The starting design is a 70-residue minibinder whose two helices lie against ribosome-recycling factor, the bacterial protein that helps take ribosomes apart after translation.

Target sequence: MDDLRTKAEEKMKKSITSLEEELNFLRSGRASAALFDRLRVDYYGTPTPLKQLANISIPEARLIVIQPFDRNSIGDIEKAILASELGLNPGNDGKLIRISIPPLNEERRKELVKKVNALAENARVSIRNIRRDINEQIKSGNFTDDEQKKGTNTVQKLTDSFVEKIAAIVEAKKEEIMEI

Starting binder: MRRRRSSEELERLERELKREARELARELFEQLERAQRRGGASTEEKQRLFRRFRRSVKRLKRRYRRRMRQ

The predicted pose of the binder on its target:
Amino acid sequence: MDDLRTKAEEKMKKSITSLEEELNFLRSGRASAALFDRLRVDYYGTPTPLKQLANISIPEARLIVIQPFDRNSIGDIEKAILASELGLNPGNDGKLIRISIPPLNEERRKELVKKVNALAENARVSIRNIRRDINEQIKSGNFTDDEQKKGTNTVQKLTDSFVEKIAAIVEAKKEEIMEI
Amino acid sequence: MRRRRSSEELERLERELKREARELARELFEQLERAQRRGGASTEEKQRLFRRFRRSVKRLKRRYRRRMRQ
């Protein structure tokens, strides 16, 4: 029984991690180094991830600062950012690249909130499916009626706890999106 | 007395330069990978590795510039 509880909790934690990763890919008007995870820059003939060529820092909520390890690559880095279709306008002073993230307008905020709600529902569905699968294993296992009742109740309490975690994550992301 | 460079020879020298610079860059990324596996390289350590690499490329370019001017 404790093995099944641990299995359920691990799967539910993975659903939370997946939700958090998906929310991090949403452009919310805050600066994030994750914006560049898929950006490659040609460096001596090899497409190279930006994070290998530069230090990326976020000194303010809507400011990204990129400091190349090789100053000669700053122009190629700037060109790659411009070509990336991220909608960013880098400023280049010869030593650093500074990127201001513009605030979201109302239409974009509403669009992002809809996406957050859809992702949250996908996570809740995942949690409910895990509960269903574990309850089936409890019922089909070699457990007494008392053990099955306790196990099902424990899994329901886990489910409720993780649904509350999803709600908290979603509310925090919505507040971030609505911040001016 | 003095050697003359054909257009084909200059193009060959340029391709050789690019190939050698690419090999130096691969050595740089191998060094960065090793440093990261040891617990992560600081920004300063990465900058030092890139400075060393740039000096190597600069020396390489000087050698080829002399050969191309013949």

On the binder's first helix, Ala21 and Ala25 rest on target Tyr44, while Phe29 meets target Tyr43, Thr48 and Leu53. From the second helix, Phe50 and Phe53 also gather around target Tyr43, Lys46 lies against target Phe69, and Arg54 forms a salt bridge with target Asp70. All structures and binding changes here are computed predictions, not measurements. Each variant is compared with the parent, the best design so far.

## Variant 1: positions 29, 54 and 57

Problem: What follows from changing phenylalanine 29 to glutamate, arginine 54 to lysine and valine 57 to glutamine? Phe29 covers target Tyr43, Thr48 and Leu53, Arg54 pairs with target Asp70, and Val57 grazes target Tyr44.

Solution: The set is computed to be strongly unfavorable. No reliable pose emerges, so new contacts cannot be read. Putting a charge against a largely nonpolar patch is a plausible cause, though no swap is isolated.

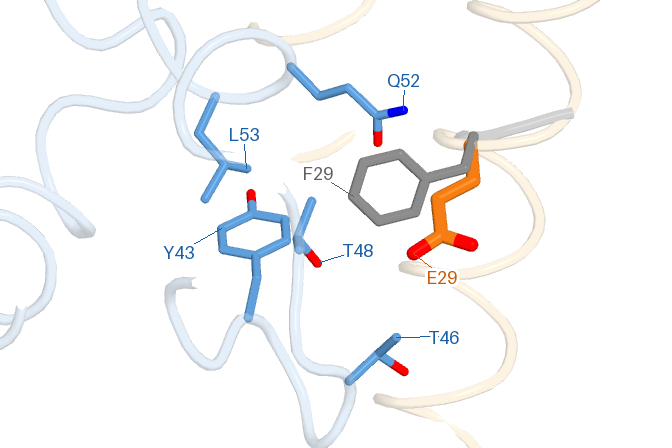
Phenylalanine 29 to glutamate, overlaid on the parent's pose, with the old side chain gray, the new one orange, and target residues including Tyr43, Thr48 and Leu53 blue. Only one of the repeated predictions is pictured each time, with dashes for its possible hydrogen bonds; only those that persist from model to model count as bonds in the text.

## Variant 2: positions 29, 50 and 57

Problem: Binder Phe50 sits among target Tyr43, Leu53, Phe69 and Asp70, sharing the first two with Phe29, while Val57 skims target Tyr44. How does changing phenylalanine 29 to methionine, phenylalanine 50 to glutamine and valine 57 to alanine turn out?

Solution: This variant is computed to be very unfavorable, and its placement is uncertain. Losing both rings probably strips away much of the nonpolar core.

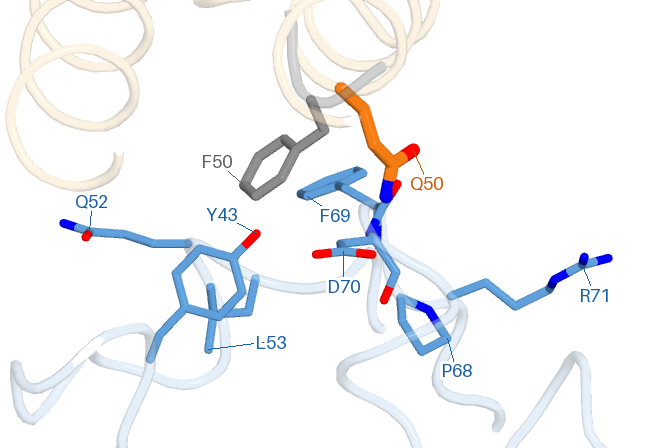
Phenylalanine 50 to glutamine, overlaid on the parent's pose near target Tyr43, Leu53 and Phe69.

## Variant 3: positions 22, 50 and 53

Problem: What about arginine 22 to lysine, phenylalanine 50 to tyrosine and phenylalanine 53 to isoleucine? Arg22 brushes target Tyr44, Phe50 occupies the core, and Phe53 lies on target Tyr43 and Tyr44.

Solution: Together they are computed to be unfavorable. Lys22 reaches target Tyr44 and Gly45, and Tyr50 hydrogen-bonds to the backbone of target Gln52. However, Ile53 only grazes target Tyr43, and Phe29 leaves target Leu53. The lost aromatic packing may outweigh the gains.

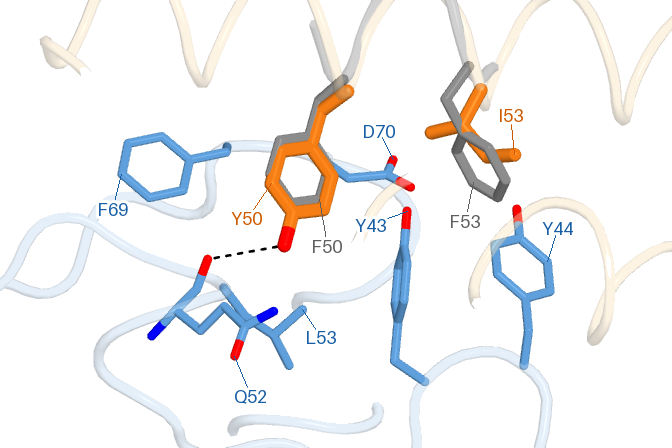
Phenylalanine 50 to tyrosine and phenylalanine 53 to isoleucine, with target Tyr43, Tyr44 and Gln52.

## Variant 4: position 50

Problem: The binder's ring at 50 contacts target Tyr43, Leu53, Phe69 and Asp70. What does swapping phenylalanine 50 to tryptophan do?

Solution: The swap is computed to be unfavorable. Trp50 keeps the same partners, but binder Arg54 loses its packing against target Asp70. The larger ring may crowd a site that is already filled.

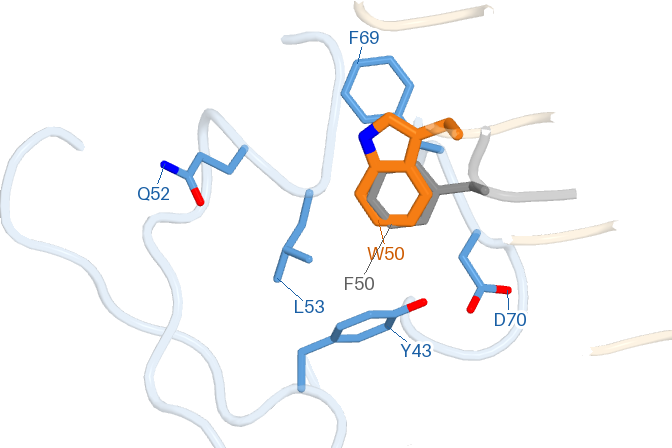
Phenylalanine 50 to tryptophan among target Tyr43, Leu53, Phe69 and Asp70.

## Variant 5: positions 25, 46 and 54

Problem: Binder Ala25, Lys46 and Arg54 touch target Tyr44, Phe69 and Asp70, respectively. What comes of changing alanine 25 to serine, lysine 46 to glutamine and arginine 54 to methionine?

Solution: The computed effect is strongly unfavorable, with no dependable bound arrangement. Serine and glutamine may offer the target's rings less nonpolar surface, and methionine cannot form a salt bridge, but these effects cannot be separated.

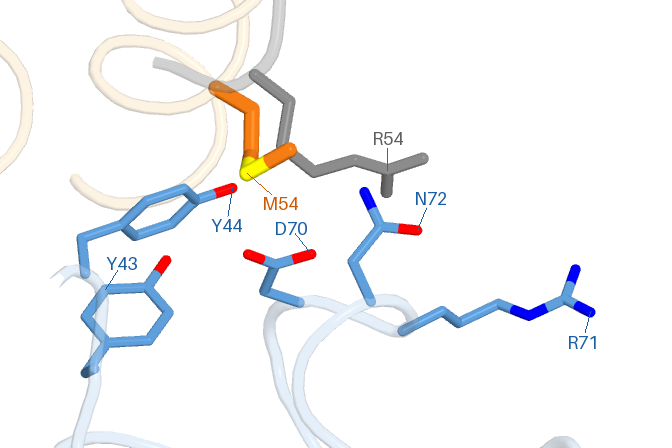
Arginine 54 to methionine near target Asp70, Arg71 and Asn72.

## Variant 6: position 29

Problem: From the first helix, Phe29 leans on target Tyr43, Thr48 and Leu53. How does phenylalanine 29 to tryptophan fare?

Solution: Tryptophan is computed to be unfavorable. It touches the same target residues, so the contacts do not explain the loss.

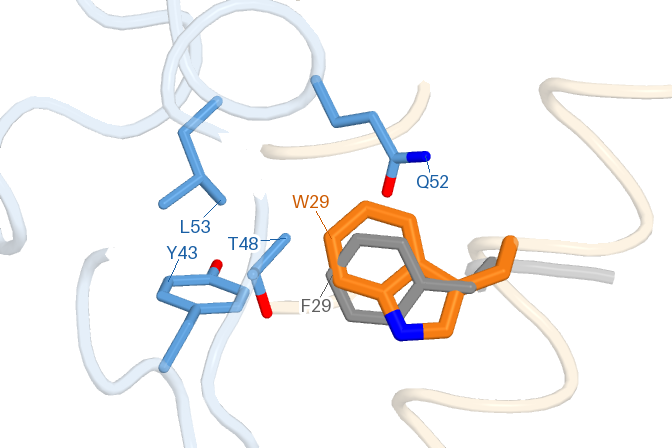
Phenylalanine 29 to tryptophan beside target Tyr43, Thr48 and Leu53.

## Variant 7: position 43

Problem: Near the start of the second helix, binder Thr43 makes glancing contact with target Asn55 and Phe69. What is the effect of threonine 43 to phenylalanine?

Solution: This swap is computed to be favorable, and the variant becomes the parent. Binder Phe43 spreads across target Asn55, Gln67, Pro68 and Phe69, although Ala21 and Ala25 ease away from target Tyr44. The ring probably buries surface that threonine is too short to cover.

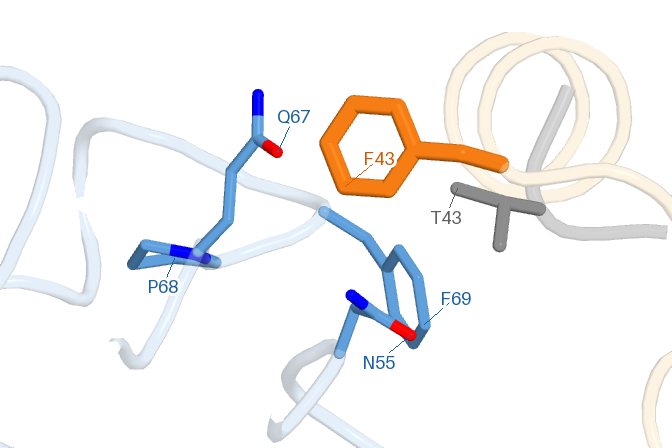
Threonine 43 to phenylalanine with target Asn55, Gln67, Pro68 and Phe69.

## Variant 8: position 43

Problem: With binder Phe43 now covering target Asn55, Gln67, Pro68 and Phe69, what happens on changing phenylalanine 43 to leucine?

Solution: Leucine is computed to be unfavorable, so Phe43 stays. Leu43 holds only target Phe69, suggesting that the site rewards the reach and flat face of a ring beyond simple hydrophobicity.

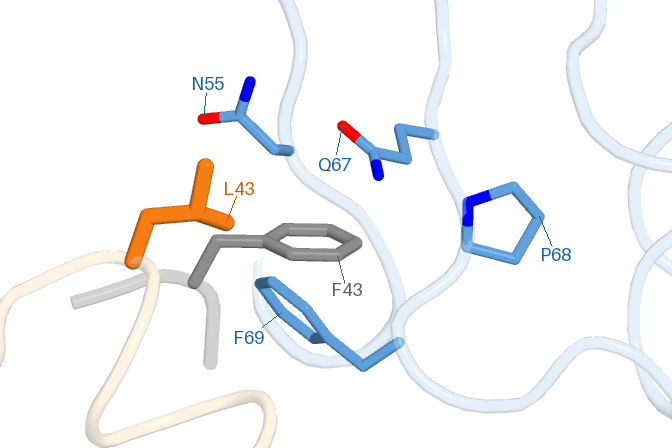
Phenylalanine 43 to leucine with target Asn55, Gln67, Pro68 and Phe69.

## Variant 9: position 29

Problem: In this parent, Phe29 touches target Gln52 as well as Tyr43, Thr48 and Leu53. How does phenylalanine 29 to tryptophan do in this setting?

Solution: Once more it is computed to be unfavorable. Trp29 drops target Gln52 and keeps the rest. Since tryptophan loses in both parents, a poorer shape match is a likelier reason than that contact alone.

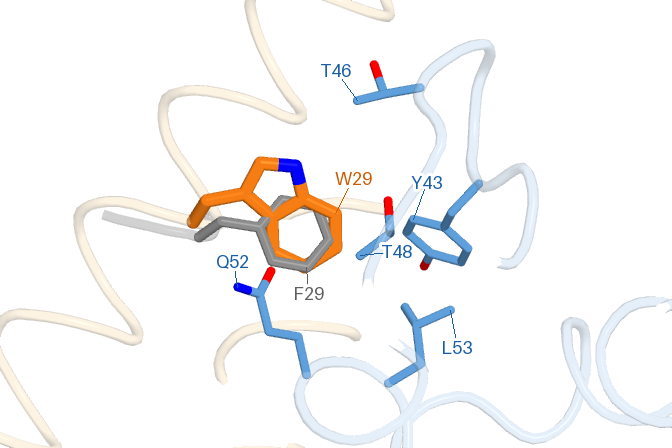
Phenylalanine 29 to tryptophan near target Tyr43, Thr48, Gln52 and Leu53.

## Variant 10: positions 21, 54 and 67

Problem: What results from alanine 21 to leucine, arginine 54 to leucine and arginine 67 to leucine? Ala21 skims target Tyr44, Arg54 makes its salt bridge with target Asp70, and binder Arg67 has no lasting target partner.

Solution: The combination is computed to be about neutral, and the parent is retained. Leu21 settles on target Tyr44 and Leu54 on target Asp70, while Phe43 loses target Pro68. The salt bridge appears dispensable, though gains and losses may be cancelling.

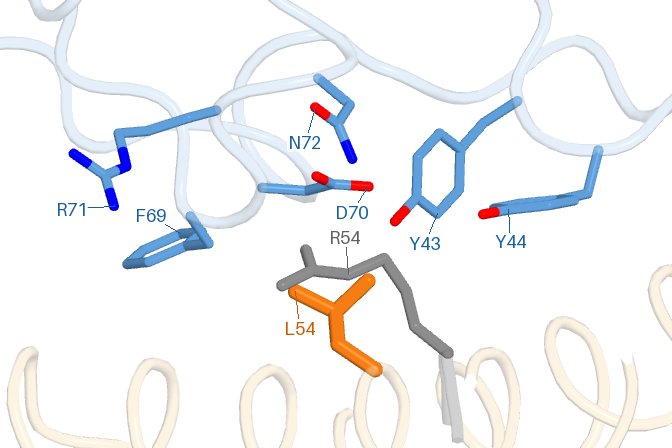
Arginine 54 to leucine near target Phe69, Asp70 and Arg71.

## Variant 11: positions 11, 46 and 50

Problem: Binder Glu11 lies outside the interface, Lys46 rests on target Phe69, and Phe50 sits among target Tyr43, Leu53, Phe69 and Asp70. What about glutamate 11 to arginine, lysine 46 to methionine and phenylalanine 50 to tyrosine?

Solution: These swaps are computed to be unfavorable. Arg11 stays clear, Met46 and Tyr50 keep the old partners, and Tyr50 adds a hydrogen bond to the backbone of target Gln52. Binder Phe29 trades target Gln52 and Leu53 for Thr46, so the added hydroxyl may be displacing that neighboring ring.

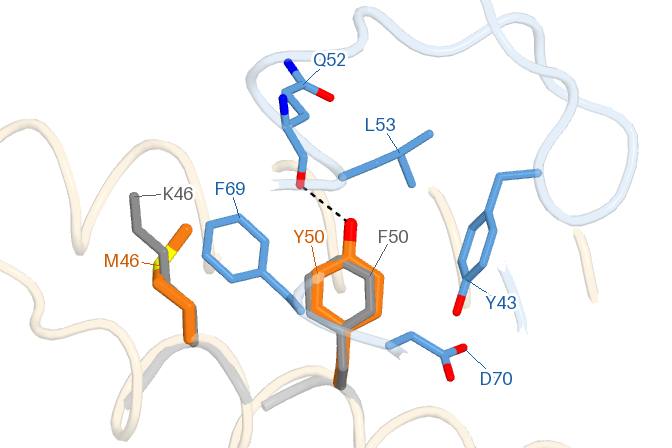
Phenylalanine 50 to tyrosine and lysine 46 to methionine, with target Gln52, Leu53 and Phe69.

## Variant 12: positions 22, 28 and 53

Problem: How does the design respond to arginine 22 to tyrosine, leucine 28 to tyrosine and phenylalanine 53 to methionine? Arg22 brushes target Tyr44, Gly45 and Thr46, Leu28 grazes target Tyr43, and Phe53 presses on both target tyrosines.

Solution: The result is computed to be highly unfavorable, and the binder cannot be placed reliably. Removing the ring at 53, adding bulk to the first helix, or both could be responsible.

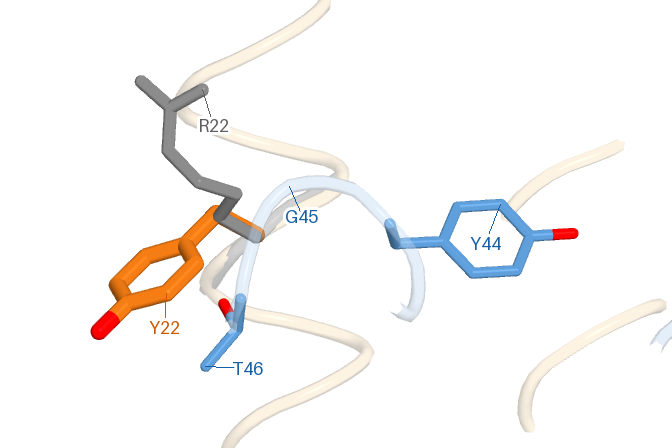
Arginine 22 to tyrosine, overlaid on the parent's pose beside target Tyr44, Gly45 and Thr46.

## Variant 13: positions 29, 32 and 50

Problem: Binder Phe29 and Phe50 share target Tyr43 and Leu53, and Leu32 just reaches target Gln52. What follows from phenylalanine 29 to valine, leucine 32 to tyrosine and phenylalanine 50 to tyrosine?

Solution: By a wide margin, the variant is computed to be unfavorable. There is no trustworthy pose to inspect, but valine may leave a gap that the new tyrosines cannot fill.

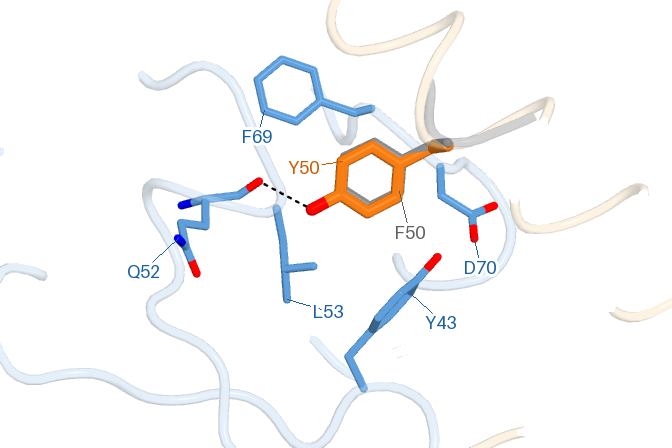
Phenylalanine 50 to tyrosine near target Tyr43, Gln52 and Leu53.

## Variant 14: positions 36, 46 and 54

Problem: What do glutamine 36 to glutamate, lysine 46 to methionine and arginine 54 to leucine do together? Gln36 has no consistent target contact, Lys46 lies on target Phe69, and Arg54 pairs with target Asp70.

Solution: The set is computed to be favorable, and all three swaps pass into the new parent. Glu36 lightly touches target Lys51 and Gln52, Met46 spans target Gln52 and Phe69, and Leu54 rests on target Asp70. Binder Ala21, Arg22 and Ala25 close onto target Tyr44, while Phe29 gives up target Thr48, Gln52 and Leu53. Added nonpolar packing and a negative charge near target Lys51 may both help, but no single swap can be credited.

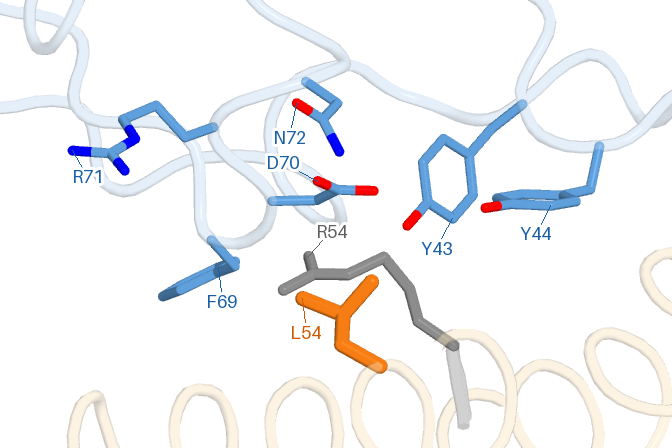
Arginine 54 to leucine with target Tyr43, Tyr44 and Asp70.

## Variant 15: positions 25, 46 and 54

Problem: Binder Ala25 meets target Tyr44, Met46 meets target Gln52 and Phe69, and Leu54 meets target Asp70. What comes of alanine 25 to valine, methionine 46 to leucine and leucine 54 to isoleucine?

Solution: Though chemically modest, the swaps are computed to be strongly unfavorable. Val25 and Ile54 keep their partners, but Leu46 loses target Gln52, and Ala21 and Arg22 leave target Tyr44. Branching near the backbone may shift the helices, and valine and isoleucine also favor helices less. With contacts gained elsewhere, the size of the loss is only partly explained.

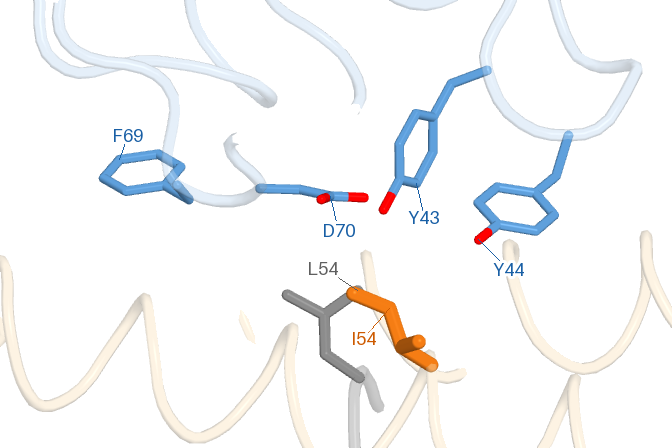
Leucine 54 to isoleucine near target Tyr43, Phe69 and Asp70.

## Variant 16: position 50

Problem: Binder Phe50 now nestles against target Tyr43, Leu53 and Phe69. What does phenylalanine 50 to tyrosine do by itself?

Solution: Alone, the swap is computed to be unfavorable. Tyr50 hydrogen-bonds to the backbone of target Gln52 and touches target Asp70, but loses target Leu53. The bond probably fails to repay the cost of burying a hydroxyl and rearranging the core, consistent with the losses of the other Tyr50 variants.

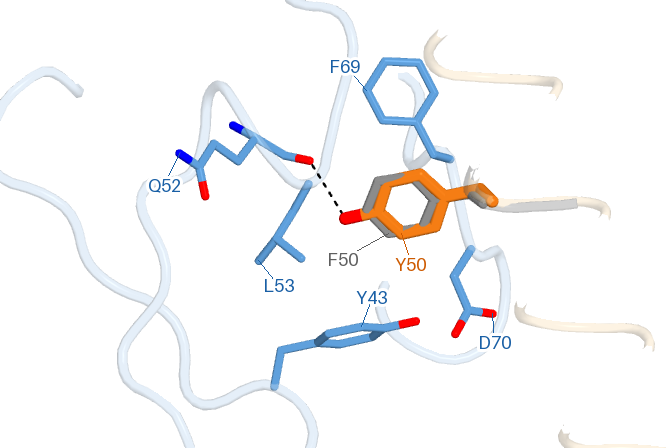
Phenylalanine 50 to tyrosine among target Tyr43, Gln52, Leu53 and Phe69.

## What the predictions favor

The best design is variant 14, which carries glutamine 36 to glutamate, threonine 43 to phenylalanine, lysine 46 to methionine and arginine 54 to leucine. Its binding is computed to be far more favorable than that of the start, and its interface is confidently predicted.

Final binder: MRRRRSSEELERLERELKREARELARELFEQLERAERRGGASFEEMQRLFRRFLRSVKRLKRRYRRRMRQ

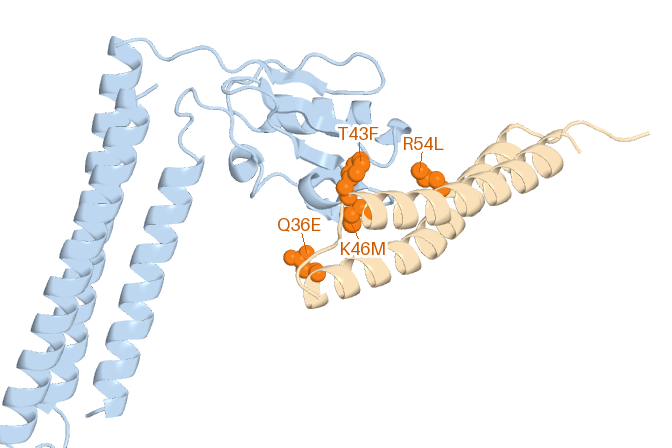
The final complex, with the target pale blue, the binder pale orange and the side chains that differ from the start as orange spheres.

The predictions favor a core of binder phenylalanines at 29, 50 and 53 around target Tyr43, although 53 is never changed alone. Another phenylalanine at binder position 43, against target Asn55 and Phe69, gives the only gain traced to a single swap. Around these rings, the favored design keeps alanine at 25 against target Tyr44 and combines Glu36, Met46 and Leu54, with no need for a salt bridge to target Asp70.

The predictions discourage tryptophan at 29 or 50, tyrosine at 50 despite its hydrogen bond, and leucine in place of the ring at 43. On the less direct evidence of combined swaps, they also discourage nonaromatic replacements in the core and the branched set of Val25, Leu46 and Ile54.